Our target is the ribosome maturation factor RimP, from Actinomycetota: MTNEAPVARGFTFEGGAMGALEEVRDLAEAIARRRSLTLWDVEMGGRPGRSVVRVYVDAEEGVDLDTVAEVSEEISRGLDLRDPIDGRYTLEVSSPGLERTLRSREHFESSTGRTVIMKTVEPLVGGSHRVEGRIAGTTDTGLRLALDGGEIEVPFEAIRSARTVFEWK

Our starting binder is a 69-residue miniprotein: MKRYRYYIFGRNFLITIEAKDDRELLEYIISNFRMDKSLRALLEHEDDEEVIRRIEEKYGIKLEKEEIQ

Modelled complex:
């Protein structure tokens, strides 16, 4: 009987781990937009009670460091007020970097023409989980990838991770 | 292969980036942030340490790094 009382339906925690990420994303996107920055991604990592929140922002003509400082301060204040994250956390504001992590169909679509390195759930080409190719486009269900031997389609669910390749000039 | 985690401390921000060396970090900074146009020329003529110092002074930031490999 004791277990059922603690799980009584009338008591529900809001802002769990997945809820915290969405709250951070919503907050960061609104703030970035007002400052003429594009929110690329938000990640949460670290250990329980010592979370690391990374916010990735971008701008076509480069990011102004004073604007980054203002955005970071606003995000920090919003997180303190909403308090969506359990325990201690560190806020890091970053640019997507030279190699961009692709997590969504939108990321893949916007990266058409770029070379990507991905890891697949099962071996895909030559018995390897690692595949490198050029993004030719997307379909409703997958990524069109150009390889030396021709084009293949990789279902989105078969992609464990993906990132673009930086090419030095 | 040796890699570094770089920390860029600013007025109210922290930017973290992984790069293999100071040169890659500098290319990242100049490519992704609004910087004085003369900094690209400095990269061609000055050592990386001097360019970093100039960026730190001009933009009021501090760069630190730690090896992660």
């Amino acid at each position: 009987m004791t277990n059922e009382a603690p799980v009584a339906r009338g008591f529900t925690f809001e802002g769990g781990a997945m809820g915290a990420l969405e709250e951070v994303r919503d907050l960061a996107e609104a703030i970035a937009r007002r400052r003429s920055l594009t929110l690329w991604d938000v990640e949460m990592g670290g250990r329980p009670g010592r979370s690391v929140v990374r916010v990735y922002v971008d701008a076509e003509e480069g990011v102004d460091l004073d604007t980054v400082a203002e955005v970071s301060e606003e995000i920090s204040r919003g997180l303190d007020l909403r308090d969506p994250i359990d325990g201690r956390y560190t806020l890091e504001v970053s640019s997507p970097g030279l190699e961009r992590t692709l997590r969504s169909r939108e990321h893949f679509e916007s990266s058409t023409g770029r070379t990507v390195i991905m890891k697949t759930v099962e071996p895909l080409v030559g018995g390897s989980h690692r595949v490198e190719g050029r993004i030719a486009g997307t379909t409703d269900t997958g990524l069109r990838l150009a390889l030396d031997g021709g084009e293949i389609e990789v279902p989105f669910e078969a992609i464990r991770s993906a990132r673009t390749v930086f090419e030095w000039k | 292969m040796k890699r570094y985690r770089y920390y860029i401390f600013g007025r109210n921000f922290l930017i973290t980036i992984e790069a293999k060396d100071d040169r890659e970090l500098l290319e990242y900074i100049i490519s992704n942030f609004r910087m004085d146009k003369s900094l690209r020329a400095l990269l061609e003529h000055e050592d990386d340490e001097e360019v970093i110092r100039r960026i730190e002074e001009k933009y009021g930031i501090k760069l630190e790094k730690e090896e992660i490999q």

The site on RimP spans a helix carrying Leu65, Val68 and Ala69, a strand running through Glu92 to Ser94, and loops around Val63, Ser95 and Trp168. Nothing here comes from an assay: structures and binding effects are all computed. Swapped residues are always the binder's, and the partners they touch are RimP's.

## Variant 1

We begin with Phe13 to Gln, Asn32 to Ser and Arg40 to Glu. Phe13 rests on Leu65, Val68 and Ala69, Asn32 hydrogen-bonds to Val63 and Ser95, and Arg40 has no steady partner. The predicted call: binding falls sharply. No reliable pose emerges. Polar glutamine probably suits that greasy patch poorly, though the swaps can't be separated.

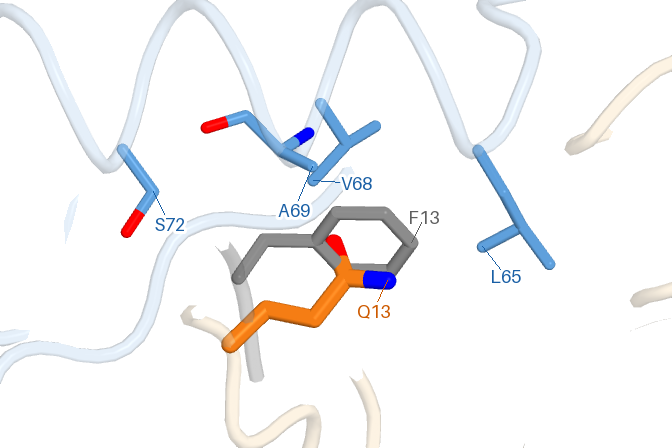
Phe13 to Gln beside Leu65, Val68, Ala69 and Ser72, with the old side chain gray, the new one orange and target residues blue. Each close-up shows one of several predicted models, with close polar atoms joined by dashes; the discussion ignores those that don't recur across predictions.

## Variant 2

Next come Asn32 to Leu and Arg34 to Tyr. Both old residues make backbone hydrogen bonds with Val63, and Arg34 also touches Asp64. Once these go in, predicted binding becomes much weaker. The placement is uncertain, but leucine's side chain cannot hydrogen-bond to Ser95, which may contribute.

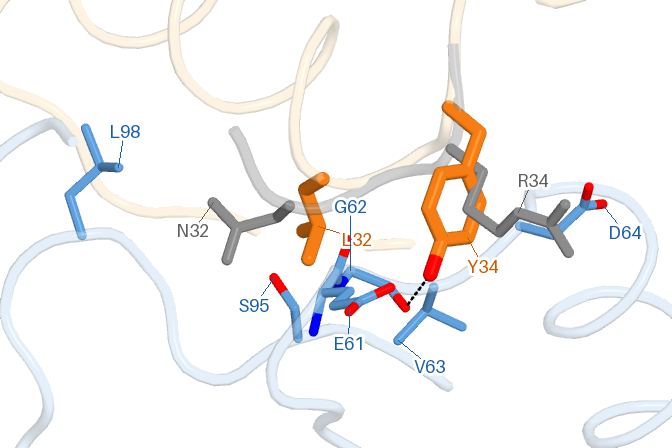
Asn32 to Leu and Arg34 to Tyr near Val63, Asp64 and Ser95.

## Variant 3

Now take Ile17 to Ala, Phe33 to Tyr and Arg34 to Pro. Ile17 grazes Gly97, Phe33 lies against Val63 and Leu65, and Arg34 pairs with Val63. The set leaves a weaker predicted binder, without a dependable pose. Proline, rigid and lacking a backbone NH, could disrupt that pairing.

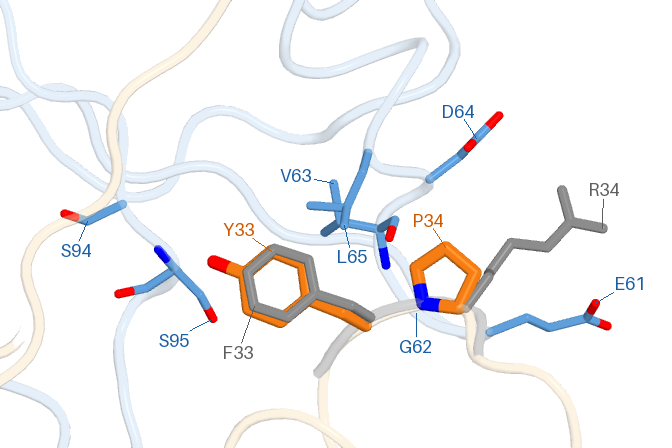
Phe33 to Tyr and Arg34 to Pro, overlaid on the earlier pose near Val63, Leu65 and Ser95.

## Variant 4

We try Arg11 to Met, where arginine touches Ala69, with Arg34 to Asp, beside Asp64. Our prediction is reduced binding. The model cannot settle on a pose; perhaps the new aspartate is repelled by RimP's acidic loop.

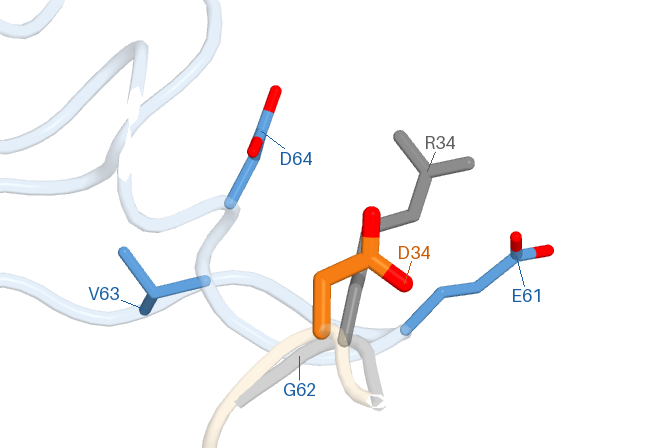
Arg34 to Asp, overlaid on the earlier pose near Glu61, Val63 and Asp64.

## Variant 5

Consider Glu27 to Leu, in the binder's first helix, where glutamate leans on Trp168. With this swap, the binder is predicted to become tighter. Leucine reaches both Phe166 and Trp168, and aromatic rings likely favor a nonpolar neighbor over a charged one. The binder's Tyr28 and Asn32 also gain hydrogen bonds, to Ser94 and Arg100 respectively. This becomes the running best.

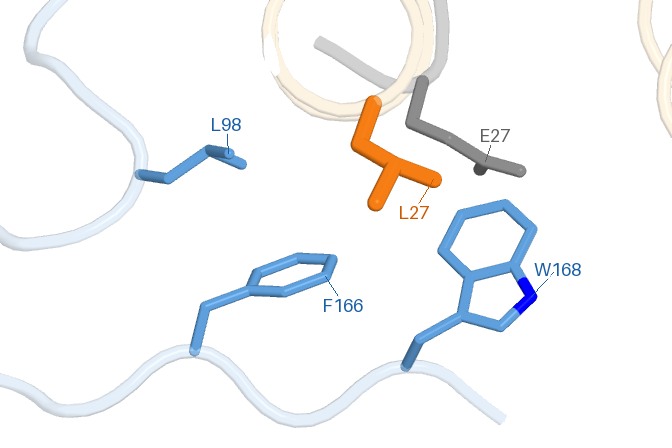
Glu27 to Leu beside Leu98, Phe166 and Trp168.

## Variant 6

Here is Arg34 to Trp alone, where the backbone bonds to Val63. It leaves the binder far weaker in the prediction, with no trustworthy pose. A backbone bond doesn't explain a side-chain preference, but arginine's flexibility and positive charge may suit this acidic loop.

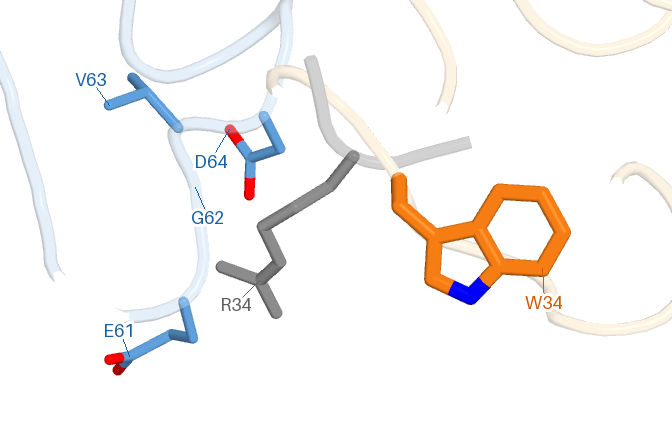
Arg34 to Trp beside Glu61, Gly62, Val63 and Asp64.

## Variant 7

We combine Phe13 to Asn, Ile15 to Val and Phe33 to Gly. Both phenylalanines touch Leu65, and Ile15 sits on Ser94. The computed verdict: binding drops. No clear pose forms, plausibly because removing both rings uncovers the hydrophobic patch.

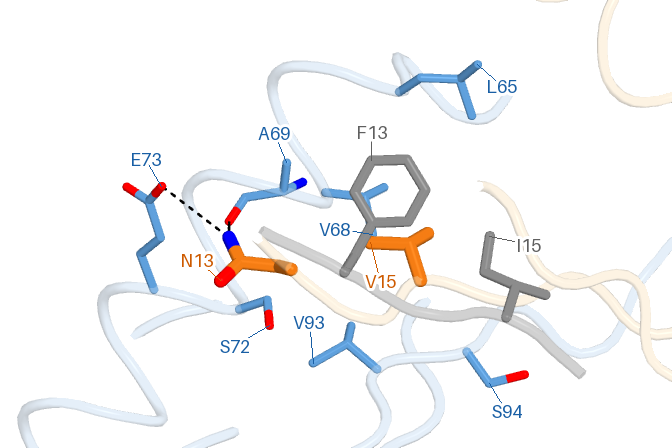
Phe13 to Asn and Ile15 to Val near Leu65, Val68, Ala69 and Ser94.

## Variant 8

Now come Thr16 to Ser, Asn32 to Arg and Phe33 to Tyr. Thr16 hydrogen-bonds to Glu92, Asn32 to Val63, Ser95, Pro96 and Arg100, and Phe33 contacts Val63, Leu65 and Ser95. Once they are introduced, predicted binding becomes much tighter.

Ser16 keeps Glu92 and adds a backbone bond to Ser94, while the binder's Leu14 pairs with Val93. Tyr33 holds Leu65 and hydrogen-bonds to Ser95's backbone. Arg32 forms a salt bridge with Asp58, though close to the positive Arg100 and Arg114. Better strand pairing and the new hydroxyl may both help, but neither is isolated. All three swaps join the running best.

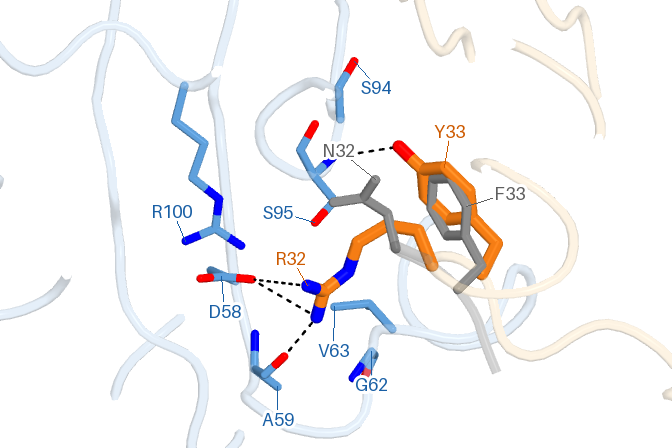
Asn32 to Arg and Phe33 to Tyr near Asp58, Val63, Ser95 and Arg100.

## Variant 9

We try Glu24 to Phe and Tyr33 to His. Glu24 touches Leu98, while Tyr33 bridges Leu65, Val68 and Ser95. The pair leaves a much weaker predicted binder. Phe24 adds Phe166, but His33 gives up Val68 and Ser95 and bonds to Val63's backbone. The shorter ring probably cannot span the same gap.

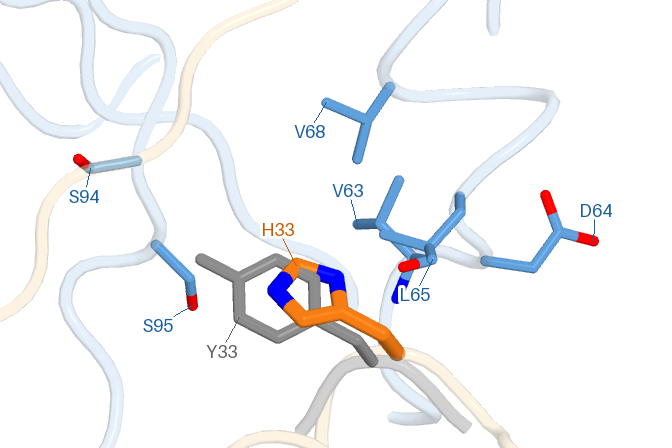
Tyr33 to His among Val63, Leu65, Val68 and Ser95.

## Variant 10

Tyr33 to Lys changes that bridging residue alone. The predicted call is a steep loss of binding. No convincing pose remains, and a flexible, charged chain likely makes a poor substitute for a ring against Leu65 and Val68.

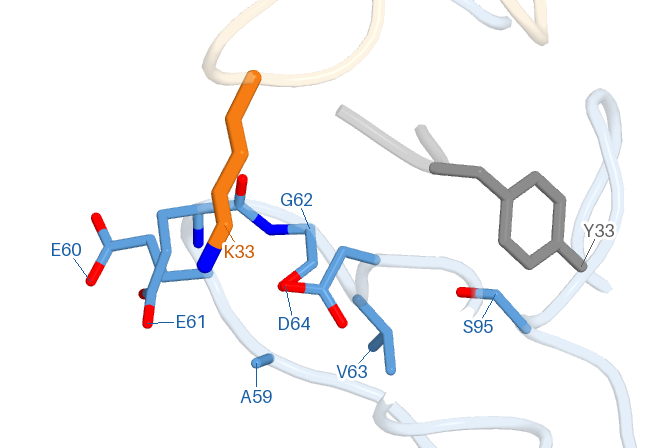
Tyr33 to Lys, overlaid on the earlier pose near Val63, Asp64 and Ser95.

## Variant 11

Phe13 to Thr alters the strand residue covering Leu65, Val68 and Ala69. With threonine in place, the binder is expected to become far weaker. Its pose is unresolved; threonine is presumably too small and polar to cover this helix face.

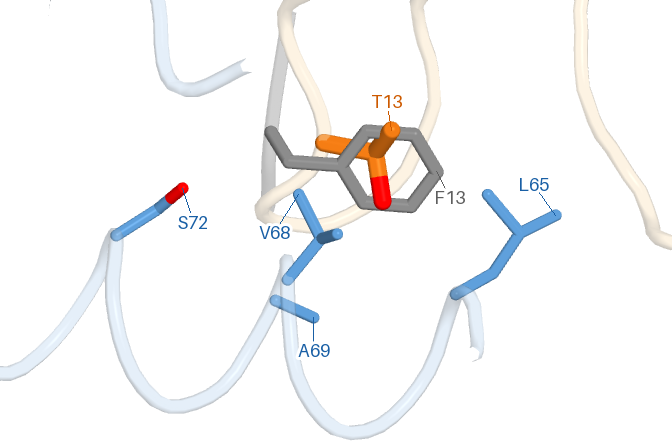
Phe13 to Thr, overlaid on the earlier pose near Leu65, Val68 and Ala69.

## Variant 12

Next are Phe13 to Ile and Tyr33 to Phe, whose old rings share Leu65 and Val68. These leave modelled binding much weaker. Ile13 keeps the same partners, but Phe33 loses Ser95, as does the hydrogen bond from the binder's Arg32. The missing hydroxyl, isoleucine's different shape, or both could be responsible.

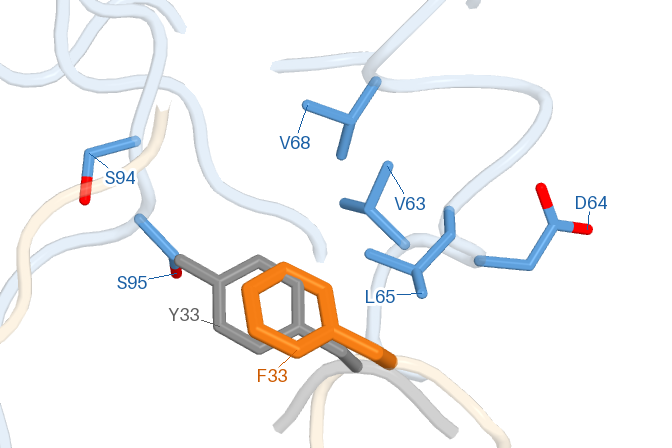
Tyr33 to Phe among Val63, Leu65, Val68 and Ser95.

## Variant 13

Consider Tyr28 to Leu. This helix residue hydrogen-bonds to Pro96's backbone and touches Gly97, Leu98 and Phe166. The prediction: binding is essentially unchanged. Leucine retains only Leu98, suggesting that nonpolar contact there may be enough. The running best keeps tyrosine.

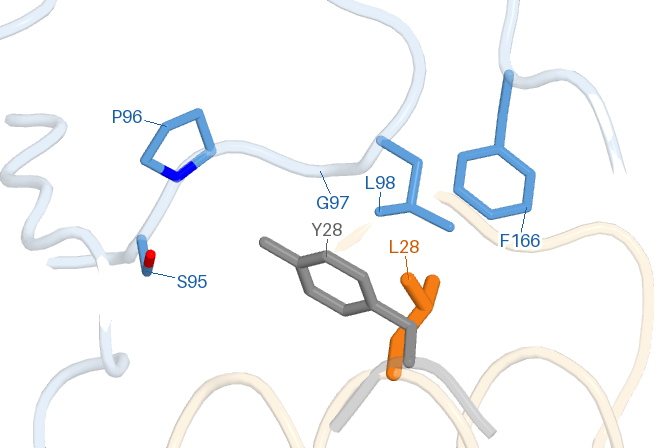
Tyr28 to Leu beside Pro96, Gly97, Leu98 and Phe166.

## Variant 14

We pair Asn12 to His with Ser16 to His. Asn12 hydrogen-bonds to Glu73, and Ser16 to Glu92 and Ser94. Once both are in, predicted binding becomes far weaker. The binder shifts: His12 trades the Glu73 bond for one to Ser72, and His16 keeps Glu92 and meets Arg54 but loses Ser94. The bulkier rings may push the strand out of position.

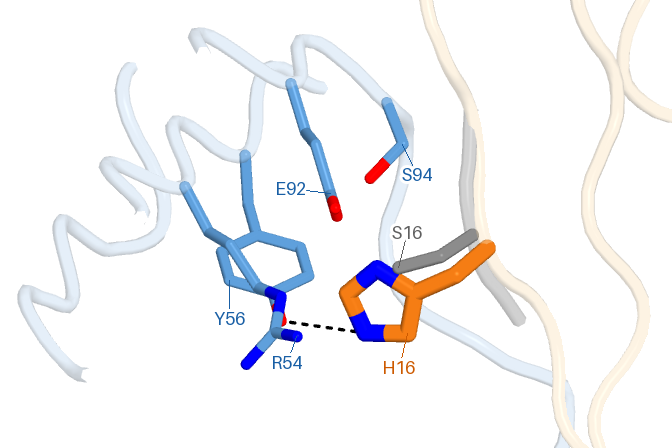
Ser16 to His near Arg54, Tyr56, Glu92 and Ser94.

## Variant 15

Leu14 to Ala trims a side chain lying on Glu92, where the backbone pairs with Val93. It leaves a far weaker binder, by prediction. The backbone bond survives but the Glu92 contact goes, so strand pairing apparently needs side-chain packing too.

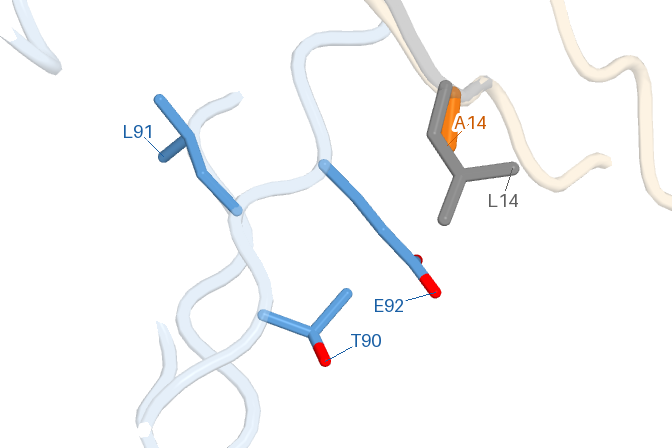
Leu14 to Ala beside Thr90, Leu91 and Glu92.

## Variant 16

Now take Glu18 to Arg, Tyr28 to His and Tyr59 to Lys. Glu18 brushes Leu98, Tyr28 covers Pro96 through Leu98 plus Phe166, and Tyr59 touches Leu65. The computed call: reduced binding. Arg18 finds no lasting partner, His28 keeps Gly97 and Leu98, and Lys59 stays on Leu65. More polar residues beside these leucines may be the cost.

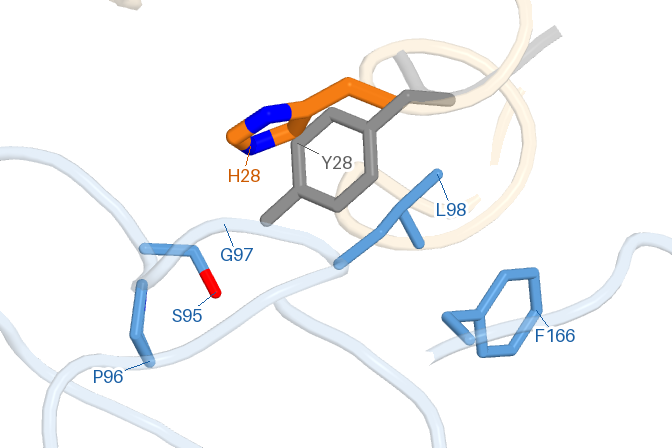
Tyr28 to His beside Pro96, Gly97, Leu98 and Phe166.

## Variant 17

We try Ile15 to Val and Arg32 to Asn. Ile15 touches Val68 and Ser94; Arg32 bonds to Asp58, Ala59, Val63 and Ser95. With these swaps, the binder is predicted to become much tighter. Val15 keeps Ser94. Asn32 gives up Asp58 and Ala59, retains Val63 and Ser95, and regains Pro96's backbone. Relieving repulsion from Arg100 and Arg114 may outweigh the lost salt bridge, though valine could contribute. Both swaps carry forward.

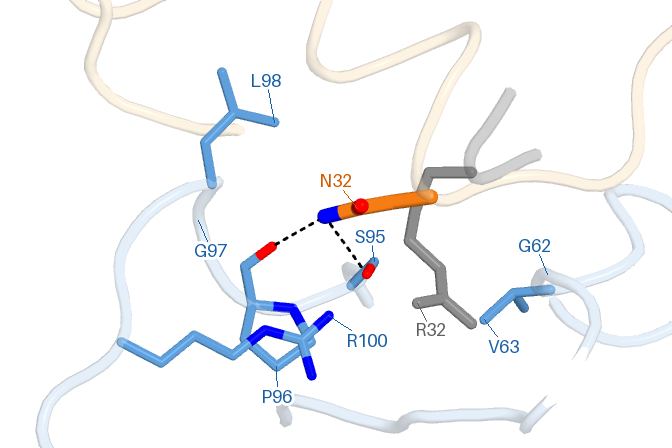
Arg32 to Asn near Val63, Ser95, Pro96 and Arg100.

## What RimP wants

That variant is the overall best: MKRYRYYIFGRNFLVSIEAKDDRELLLYIISNYRMDKSLRALLEHEDDEEVIRRIEEKYGIKLEKEEIQ

It carries Ile15 to Val, Thr16 to Ser, Glu27 to Leu and Phe33 to Tyr. Its interface is confidently modelled, and its predicted binding is far stronger than the starting design's.

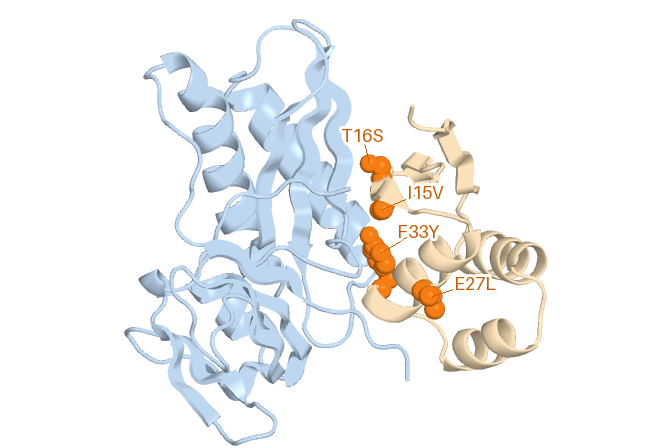
The final complex, with RimP pale blue, the binder pale orange and side chains that differ from the start as orange spheres.

The predictions favor aromatic cover for RimP's Leu65 patch: the binder's Phe13, and Tyr33, which also hydrogen-bonds to Ser95. Along RimP's strand, they favor the binder's Leu14 for packing and, less certainly, compact Val15 and Ser16. Binder position 27 prefers a hydrophobic residue against Phe166 and Trp168, while 28 accepts tyrosine or leucine. For the loops around Val63 and Ser95, they favor the binder's neutral, hydrogen-bonding Asn32 and its original Arg34.

They argue against small or polar replacements at 13, losing the tyrosine at 33, trimming 14, tryptophan at 34 and, more tentatively, bulk at 16 or positive charge at 32.